The target was the CRISPR-associated exonuclease Cas4, from the Terrabacteria group.

Target sequence: MALRVSDLKQFVYCPRVVYFSYVLPVEKTPTYKMQVGREEHAALEVLESKRTLRRYGLERGERRFRVRLSSERYGLTGVLDLLIVTGRDYYPVEFKNAPGGPALHHRYQLAAYCLLVEESFRAPVRTGFLYVVPRKQVVPVPMTPSIRERVHILLARIRTMVAAEAMPPGARDRRRCRDCEYRNYCGDWT

Starting nanobody, numbered sequentially along the chain: QVQLQESGGGLVQAGGSLRLSCAASGRISFSGITGWYRQAPGKERELVATIYDDDTEMYADSVRGRFTIARDNAKNTVYLQMNSLNPEDTAVYYCNAANVRLYGGRIIYYWGQGTQVTVSS

Here is the predicted structure of the unmutated complex.
């Protein structure tokens, strides 16, 4: 079963979002937050193309935006925001367009992109970066054995949920339910 | 060659209870993702319950509230407590374990041979 890299992020945020995407598809309307994020993301690509790489701790390299990645091995596809190539090294970058600090779901999404880059370019990825747009801050995400292992576990959890057609527990942080597109279908929102 | 062994199946009357056990030997660990599946005659194998590496539990809708999965890592054993059994629970029950190999990052799946549960009306 083929999954999108964004499904892994959504699953870490709230497993039921992925449930309602694959098991019990329902109508939804994009939120204002999603629409604003897309517009700011495009503008950021223009600005990023004009800046130095020093914010990533890199001297030279090529920027590639919106890099399409897929893997039959992982059963996973996605579009990476930015890939920085310096010599034989590859640095995946994802833009985070929210005011808070980086959260686990953003880190795991980036880690999944790092695995796809390793497969596509047959080269190790030591570190990816989260660019936190409101803070103009680059946060490194090292590709440790632990984070690699966690990505595989999360993909297996998603596949088990979808194959079983079983509703998972909701988000552990109930604040995530306030703007949820699925709250009318989810029994846990009160 | 069998590395997972189910036990505790049998014949029980409707409304009764059974407790299934699954013991792992050797290199298999229940510290990752583990669960119980069942297959009734003429039906596909289906998930009954699973417990993840962070102890999050998930149950099929048909067994929620009646069945409980539990794990004892010290004994390398996973259990399925089945209460309020009905004839529709009749099936062969299989345990499984999914382990991640550290330097391969690969999920390895192990299955038991199954134990029969029969619920009479």
């Amino acid at each position: 079963m083929a999954l999108r890299v964004s499904d892994l992020k959504q699953f870490v945020y709230c497993p039921r979002v992925v449930y309602f995407s694959y098991v019990l598809p329902v109508e939804k309307t994009p939120t204002y937050k999603m629409q604003v994020g897309r517009e700011e993301h495009a503008a950021l690509e223009v600005l990023e193309s004009k800046r130095t790489l020093r914010r990533y701790g890199l001297e030279r390299g090529e920027r590639r935006f919106r890099v399409r990645l897929s893997s039959e091995r992982y059963g996973l596809t996605g579009v990476l925001d930015l890939l920085i190539v310096t010599g034989r090294d590859y640095y995946p970058v994802e833009f985070k367009n929210a005011p808070g600090g980086p959260a686990l779901h953003h880190r795991y999404q980036l880690a999944a992109y790092c695995l796809l880059v390793e497969e596509s370019f047959r080269a190790p990825v030591r570190t990816g970066f989260l660019y936190v747009v409101p803070r103009k801050q680059v946060v490194p995400v090292p590709m440790t054995p632990s984070i690699r292992e966690r990505v595989h576990i999360l993909l297996a959890r998603i596949r088990t949920m979808v194959a079983a057609e079983a509703m998972p527990p909701g988000a552990r942080d109930r604040r995530r339910c306030r703007d949820c597109e699925y709250r009318n279908y989810c029994g846990d929102w009160t | 060659q069998v590395q997972l062994q189910e036990s505790g199946g049998g014949l029980v009357q409707a409304g009764g209870s059974l407790r299934l056990s699954c013991a792992a030997s050797g290199r298999i660990s229940f510290s990752g993702i583990t669960g119980w599946y069942r297959q009734a005659p003429g039906k596909e194998r289906e998930l009954v319950a699973t417990i993840y590496d962070d102890d999050t539990e998930m149950y099929a809708d048909s067994v929620r509230g009646r069945f409980t999965i539990a794990r004892d890592n010290a004994k390398n054993t996973v259990y399925l407590q089945m209460n309020s059994l009905n004839p529709e629970d009749t099936a062969v029950y299989y345990c499984n374990a999914a382990n991640v190999r550290l330097y391969g990052g690969r999920i390895i799946y192990y299955w038991g041979q199954g134990t029969q549960v029969t619920v009479s009306s």

All structures here were computed rather than measured, so every effect on binding should be read as a prediction.

## Step 1: positions 105 and 107

The substitutions were G to W at position 105 and I to P at position 107, both in the binder's CDR3. Predicted affinity fell sharply. I107 had rested against target H152 and A156, while G105 only grazed H152. The variant could not be placed reliably on the target. Added bulk or proline's backbone constraint may have disturbed the loop, but their effects were not separated. The starting sequence remained the working design.

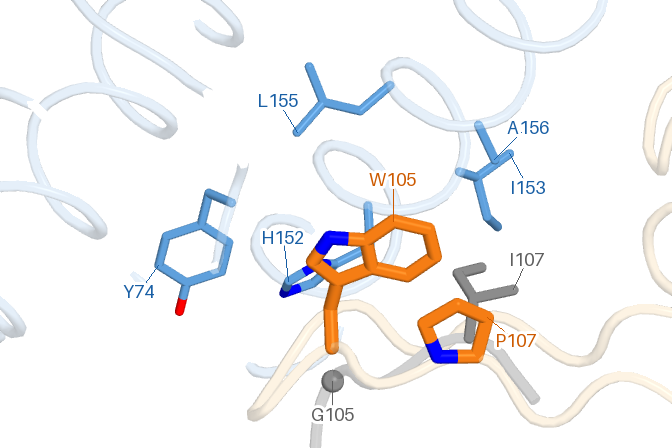
G to W at position 105 and I to P at position 107, overlaid on the earlier pose near target H152, I153 and A156, with old side chains gray, new ones orange and target residues blue. In every panel, a dashed line is a polar contact in that particular model; the text goes by what most predictions agree on, which may be fewer bonds.

## Step 2: positions 52 and 54

With Y to N at position 52 and D to T at position 54 applied in CDR2, binding was predicted to be greatly reduced. Binder Y52 had lain against target R157, and binder D54 had formed salt bridges with target R157 and R172. No dependable pose emerged. The pair removed both an aromatic surface and a negative charge from beside these arginines, and either could have mattered. Neither was kept.

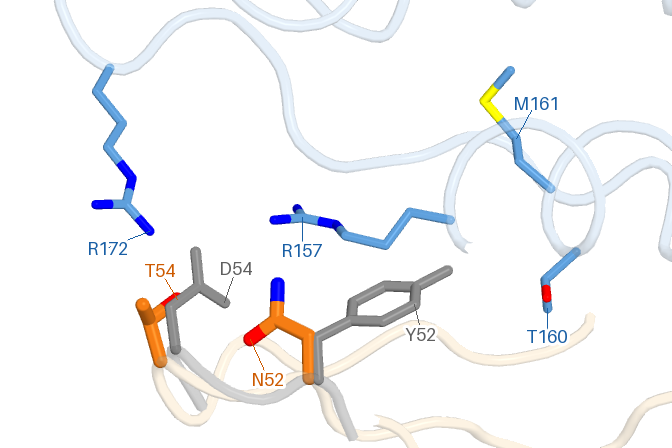
Y to N at position 52 and D to T at position 54, overlaid on the earlier pose near target R157, T160, M161 and R172.

## Step 3: positions 53 and 57

The CDR2 variant with D to N at position 53 and E to L at position 57 looked like a major setback in the predictions. Binder D53 had made a salt bridge with target R150 and leaned on I153, whereas binder E57 scarcely reached target P169. The modelled placement became uncertain. Asparagine keeps aspartate's shape without its charge, making the salt bridge a likely factor, though position 57 could not be excluded. Both were dropped.

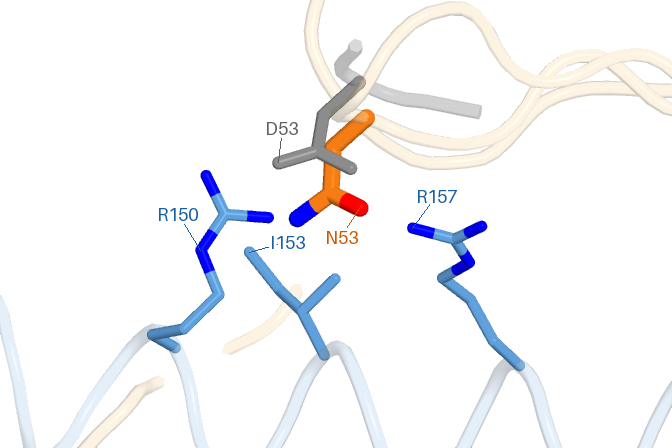
D to N at position 53, overlaid on the earlier pose near target R150, I153 and R157.

## Step 4: positions 58 and 102

Were M to H at position 58 and L to Y at position 102 adopted, the target would be expected to be held far more weakly. Binder M58, in CDR2, had covered target T160, M161 and A166, and binder L102, in CDR3, had touched target E149. The variant had no convincing pose. A polar histidine ring may have suited that largely nonpolar patch poorly, but the tyrosine could also have been responsible. The working design was unchanged.

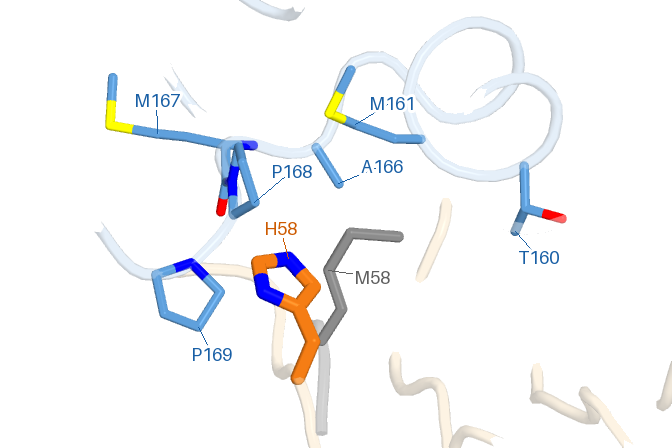
M to H at position 58, near target T160, M161, A166 and P168.

## Step 5: positions 58 and 100

The variant with M to L at position 58 and V to I at position 100 was set against the working design, and its predicted binding was superior. Binder L58 kept methionine's contact with target M161 and reached P168, giving up T160 and A166. In CDR3, I100 kept valine's contacts with target E149 and I153 and added H152.

Elsewhere, binder L47 gained contact with target A163, binder Y52 with target F11, and binder D54 packed against target R157. Binder I107 lost target A156. Both substitutions preserved nonpolar character while changing shape, which plausibly improved the fit, though neither could be credited alone. Both entered the working design.

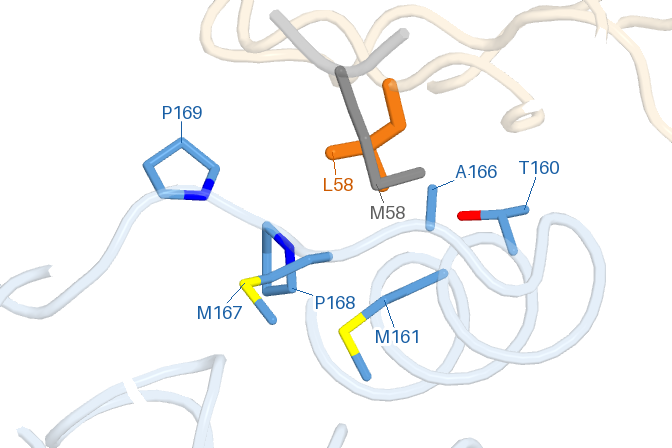
M to L at position 58, near target T160, M161, A166 and P168.

## Step 6: position 53

The predicted outcome of D to Q at position 53 was a large loss in engagement of the target. In the working design, binder D53 now formed salt bridges with target R150 and R157. With glutamine, no trustworthy complex was obtained. This substitution stood alone, so it showed the position's sensitivity directly: a longer, neutral amide apparently could not replace a short acid between these arginines. D53 stayed.

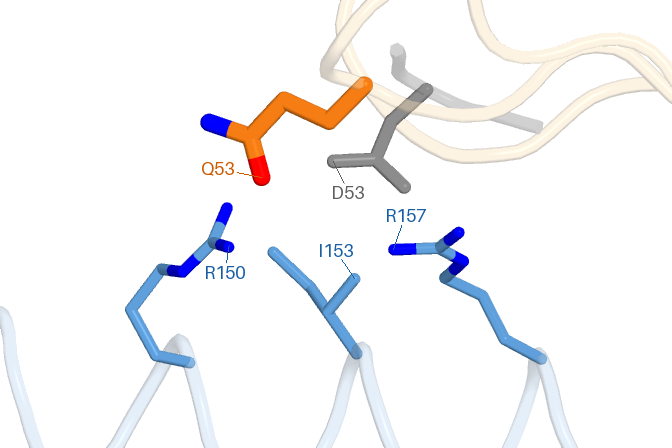
D to Q at position 53, near target R150, I153 and R157.

## Step 7: position 52

For Y to E at position 52, predicted affinity went steeply down. Binder Y52 had packed against target F11 and R157 and hydrogen-bonded to the backbone of R157. The glutamate variant found no reliable pose. Although an acid might seem a natural partner for arginine, this position appeared to need the ring's broad surface more than an opposite charge. Tyrosine was retained.

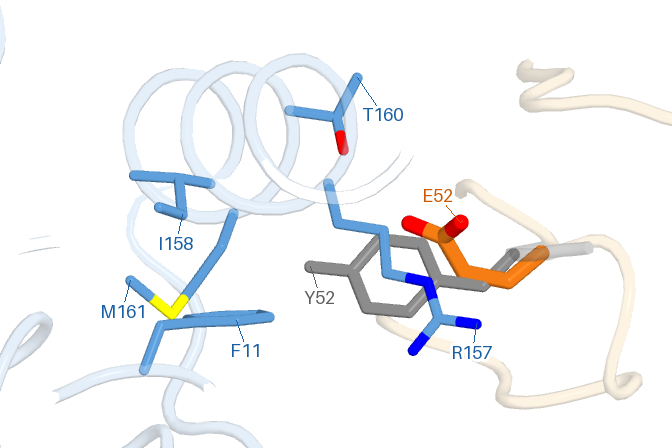
Y to E at position 52, overlaid on the earlier pose near target F11, R157, T160 and M161.

## Step 8: positions 33 and 100

With I to L at position 33 and I to F at position 100 applied, modelled binding was reduced. In CDR1, leucine kept isoleucine's contact with target A156 but lost R157. Binder F100 still met target E149 and H152 but lost I153. Also gone were binder L47's contact with target A163, binder Y52's hydrogen bond to the target R157 backbone, and binder D54's packing against that arginine.

Both replacements were hydrophobic, so shape was the likelier problem. One or both may have shifted how the binder sat along the target helix. Both isoleucines were kept.

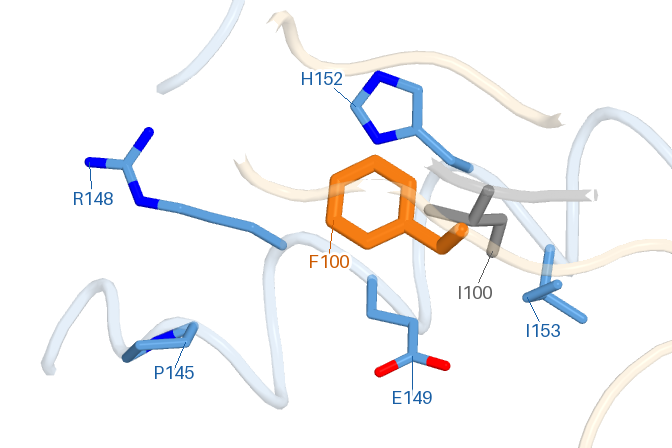
I to F at position 100, near target E149, H152 and I153.

## Step 9: position 53

D to Y at position 53 looked, as modelled, like a long way backward. Tyrosine could not reproduce the binder aspartate's salt bridges with target R150 and R157, and the pose was left unresolved. Aromatic rings can stack on arginine, but that apparently did not compensate here for the lost charge and added bulk. The substitution was discarded.

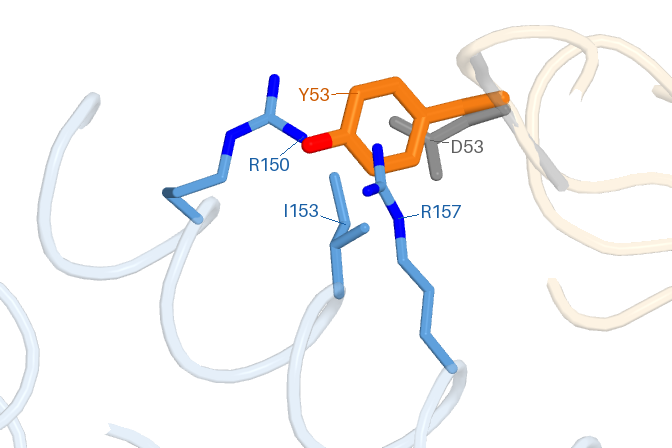
D to Y at position 53, overlaid on the earlier pose near target R150, I153 and R157.

## Step 10: positions 52 and 109

Were Y to S at position 52 and Y to D at position 109 adopted, the predicted hold on the target would be much weaker. Binder Y109, in CDR3, had only brushed target A156, while binder Y52 had engaged target F11 and R157. No credible placement was found. Serine retained a hydroxyl but probably lacked the ring's reach and surface, although the new charge at position 109 may have contributed. Neither was carried forward.

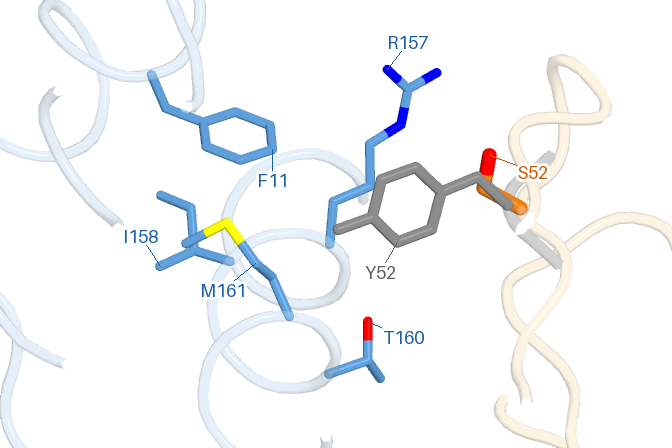
Y to S at position 52, overlaid on the earlier pose near target F11, R157, T160 and M161.

## Step 11: positions 52 and 105

Set against the working design, the variant with Y to L at position 52 and G to L at position 105 was predicted to bind far worse. Besides binder Y52's contacts with target F11 and R157, the working design had a hydrogen bond from the backbone of binder G105 to target H152. The variant's position on the target was uncertain. Leucine offers neither a flat ring with a hydrogen-bonding group nor glycine's backbone freedom, so either change could explain the result. Both were set aside.

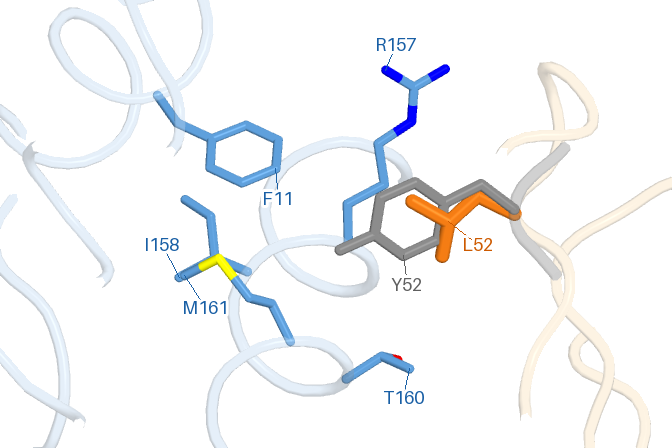
Y to L at position 52, near target F11, R157, T160 and M161.

## Step 12: positions 53 and 100

The computed outcome of D to N at position 53 with I to N at position 100 was a heavy loss of binding. The pair neutralized the binder's partner for target R150 and R157 and put a polar amide where isoleucine had met target E149, H152 and I153. No well-defined complex resulted. Charge pairing and nonpolar packing may both have suffered, and the working design stood.

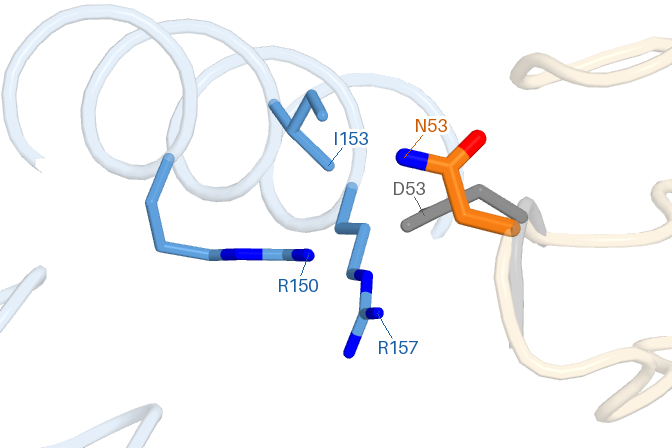
D to N at position 53, overlaid on the earlier pose near target R150, I153 and R157.

## Step 13: position 53

With D to W at position 53, predicted affinity dropped a long way. A bulky, uncharged indole replaced the binder acid that had bridged target R150 and R157, and no reliable arrangement was found. Like glutamine and tyrosine, tryptophan was both larger and neutral, so size and charge could not be fully disentangled. Aspartate remained.

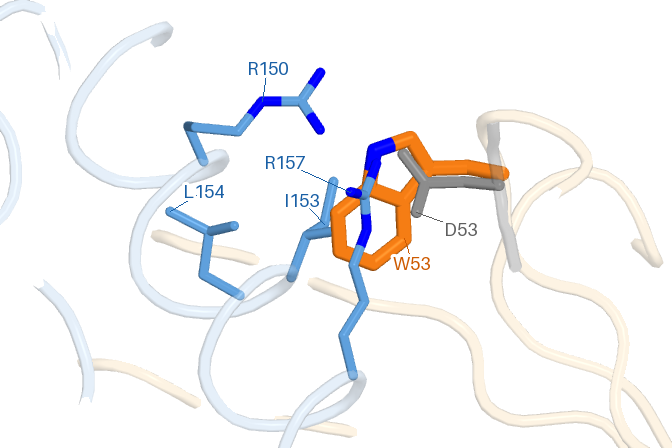
D to W at position 53, overlaid on the earlier pose near target R150, I153, L154 and R157.

## Step 14: position 52

With Y to K at position 52 applied, binding was expected to be severely reduced. Lysine removed the binder ring that had lain against target F11 and R157, and the modelled pose became unreliable. Repulsion from R157 was possible, but glutamate had fared poorly too, so loss of the aromatic surface was the simpler shared explanation. Lysine was not adopted.

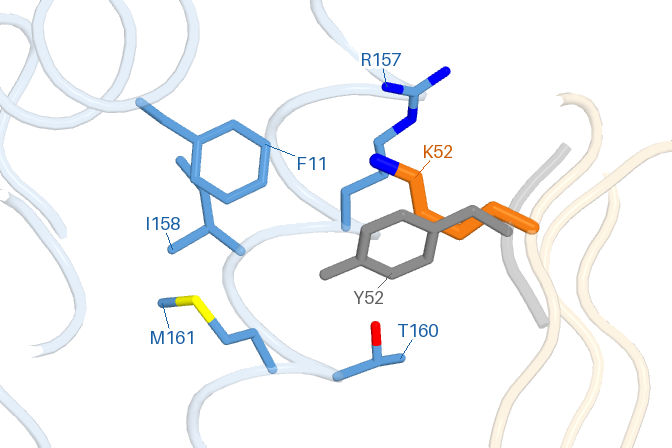
Y to K at position 52, overlaid on the earlier pose near target F11, R157, T160 and M161.

## Step 15: positions 53 and 105

The variant with D to N at position 53 and G to L at position 105 looked markedly worse in the predictions. Binder D53 had paired with target R150 and R157, and binder G105 had hydrogen-bonded through its backbone to target H152. The variant could not be positioned with confidence. Each substitution had appeared in earlier unfavorable pairs, but neither had been tried alone, so their shares remained unknown. Both were dropped.

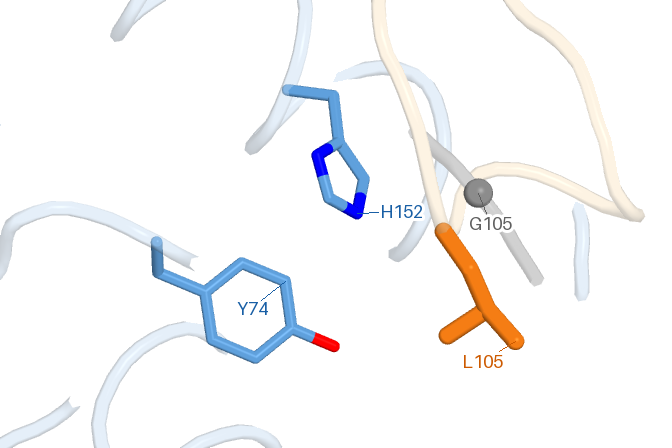
G to L at position 105, near target Y74 and H152.

## Step 16: position 102

Were L to R at position 102 adopted, the target was predicted to be held more tightly. By now binder L102 had no consistent contact with the target, and arginine only just reached target E149. A backbone hydrogen bond from binder G104 to target R73 was lost. The contacts did not really explain the gain. Attraction to E149 was conceivable, but no salt bridge was seen. R102 joined the working design.

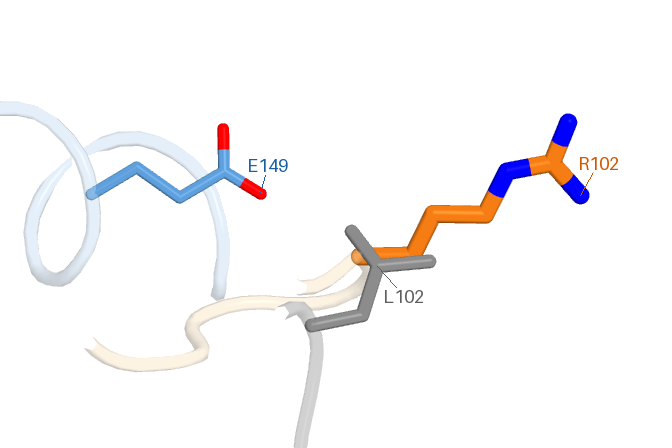
L to R at position 102, near target E149.

## Step 17: positions 52 and 104

The variant with Y to W at position 52 and G to F at position 104 was compared with the working design, and its predicted binding was stronger. Binder W52 kept tyrosine's packing against target F11 and R157 and extended it to M161. It hydrogen-bonded to target T160 in place of the R157 backbone. In CDR3, G104 had grazed target H152, and F104 lightly touched target P145 and R148 instead. Binder I33 gained target I153, while binder L58 exchanged target P168 for A166.

Tryptophan preserved an aromatic face and a hydrogen-bond donor while covering more surface. That made it the likelier contributor, although it was never tested without F104. Both were kept.

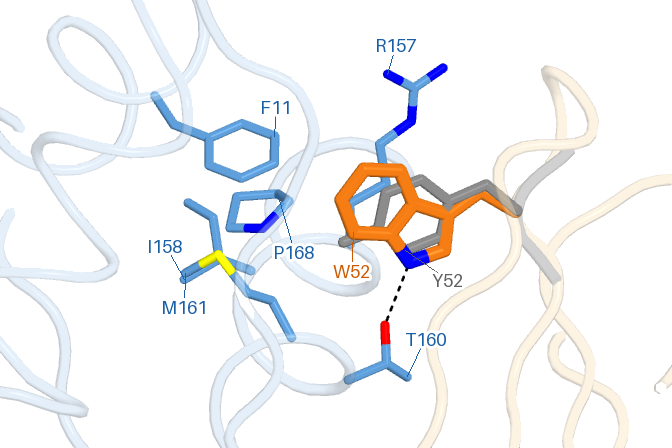
Y to W at position 52, near target F11, R157, T160 and M161.

## The resulting design

The best design overall combined the substitutions from steps 5, 16 and 17, giving W52, L58, I100, R102 and F104. It was predicted to bind far better than the start, with a confidently modelled interface.

Final sequence: QVQLQESGGGLVQAGGSLRLSCAASGRISFSGITGWYRQAPGKERELVATIWDDDTELYADSVRGRFTIARDNAKNTVYLQMNSLNPEDTAVYYCNAANIRRYFGRIIYYWGQGTQVTVSS

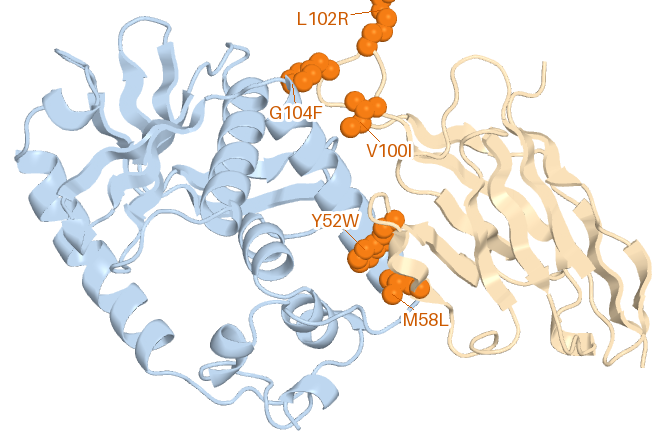
The whole final complex, with the target pale blue, the binder pale orange and side chains that differ from the start as orange spheres.

## What the target wants

The predictions favored a binder lying along the target helix from E149 to A164, with CDR2 carrying key contacts. They favored aspartate at binder position 53, paired with target R150 and R157, and a large aromatic with a hydrogen-bond donor at position 52, against target F11 and R157. Binder D54 also paired with R157, though it was never changed alone.

Around these, the modelled interface favored aliphatic side chains of the right shape: binder I33 on target I153, A156 and R157, binder L58 on target M161 and A166, and binder I100 on target E149 and I153. The binder's framework L47 covered target T160, A163 and A164. Binder G105 and I107 met target H152 and seemed worth preserving, on evidence from paired substitutions only. Arginine was favored at binder position 102, for unclear reasons.

The predictions argued against neutral replacements for binder D53 and non-aromatic residues at position 52, especially charged ones. More tentatively, they disfavored leucine at 33, histidine at 58, and phenylalanine or asparagine at 100. Binder R106 sat close to the like-charged target R73, a possible liability that remained untested.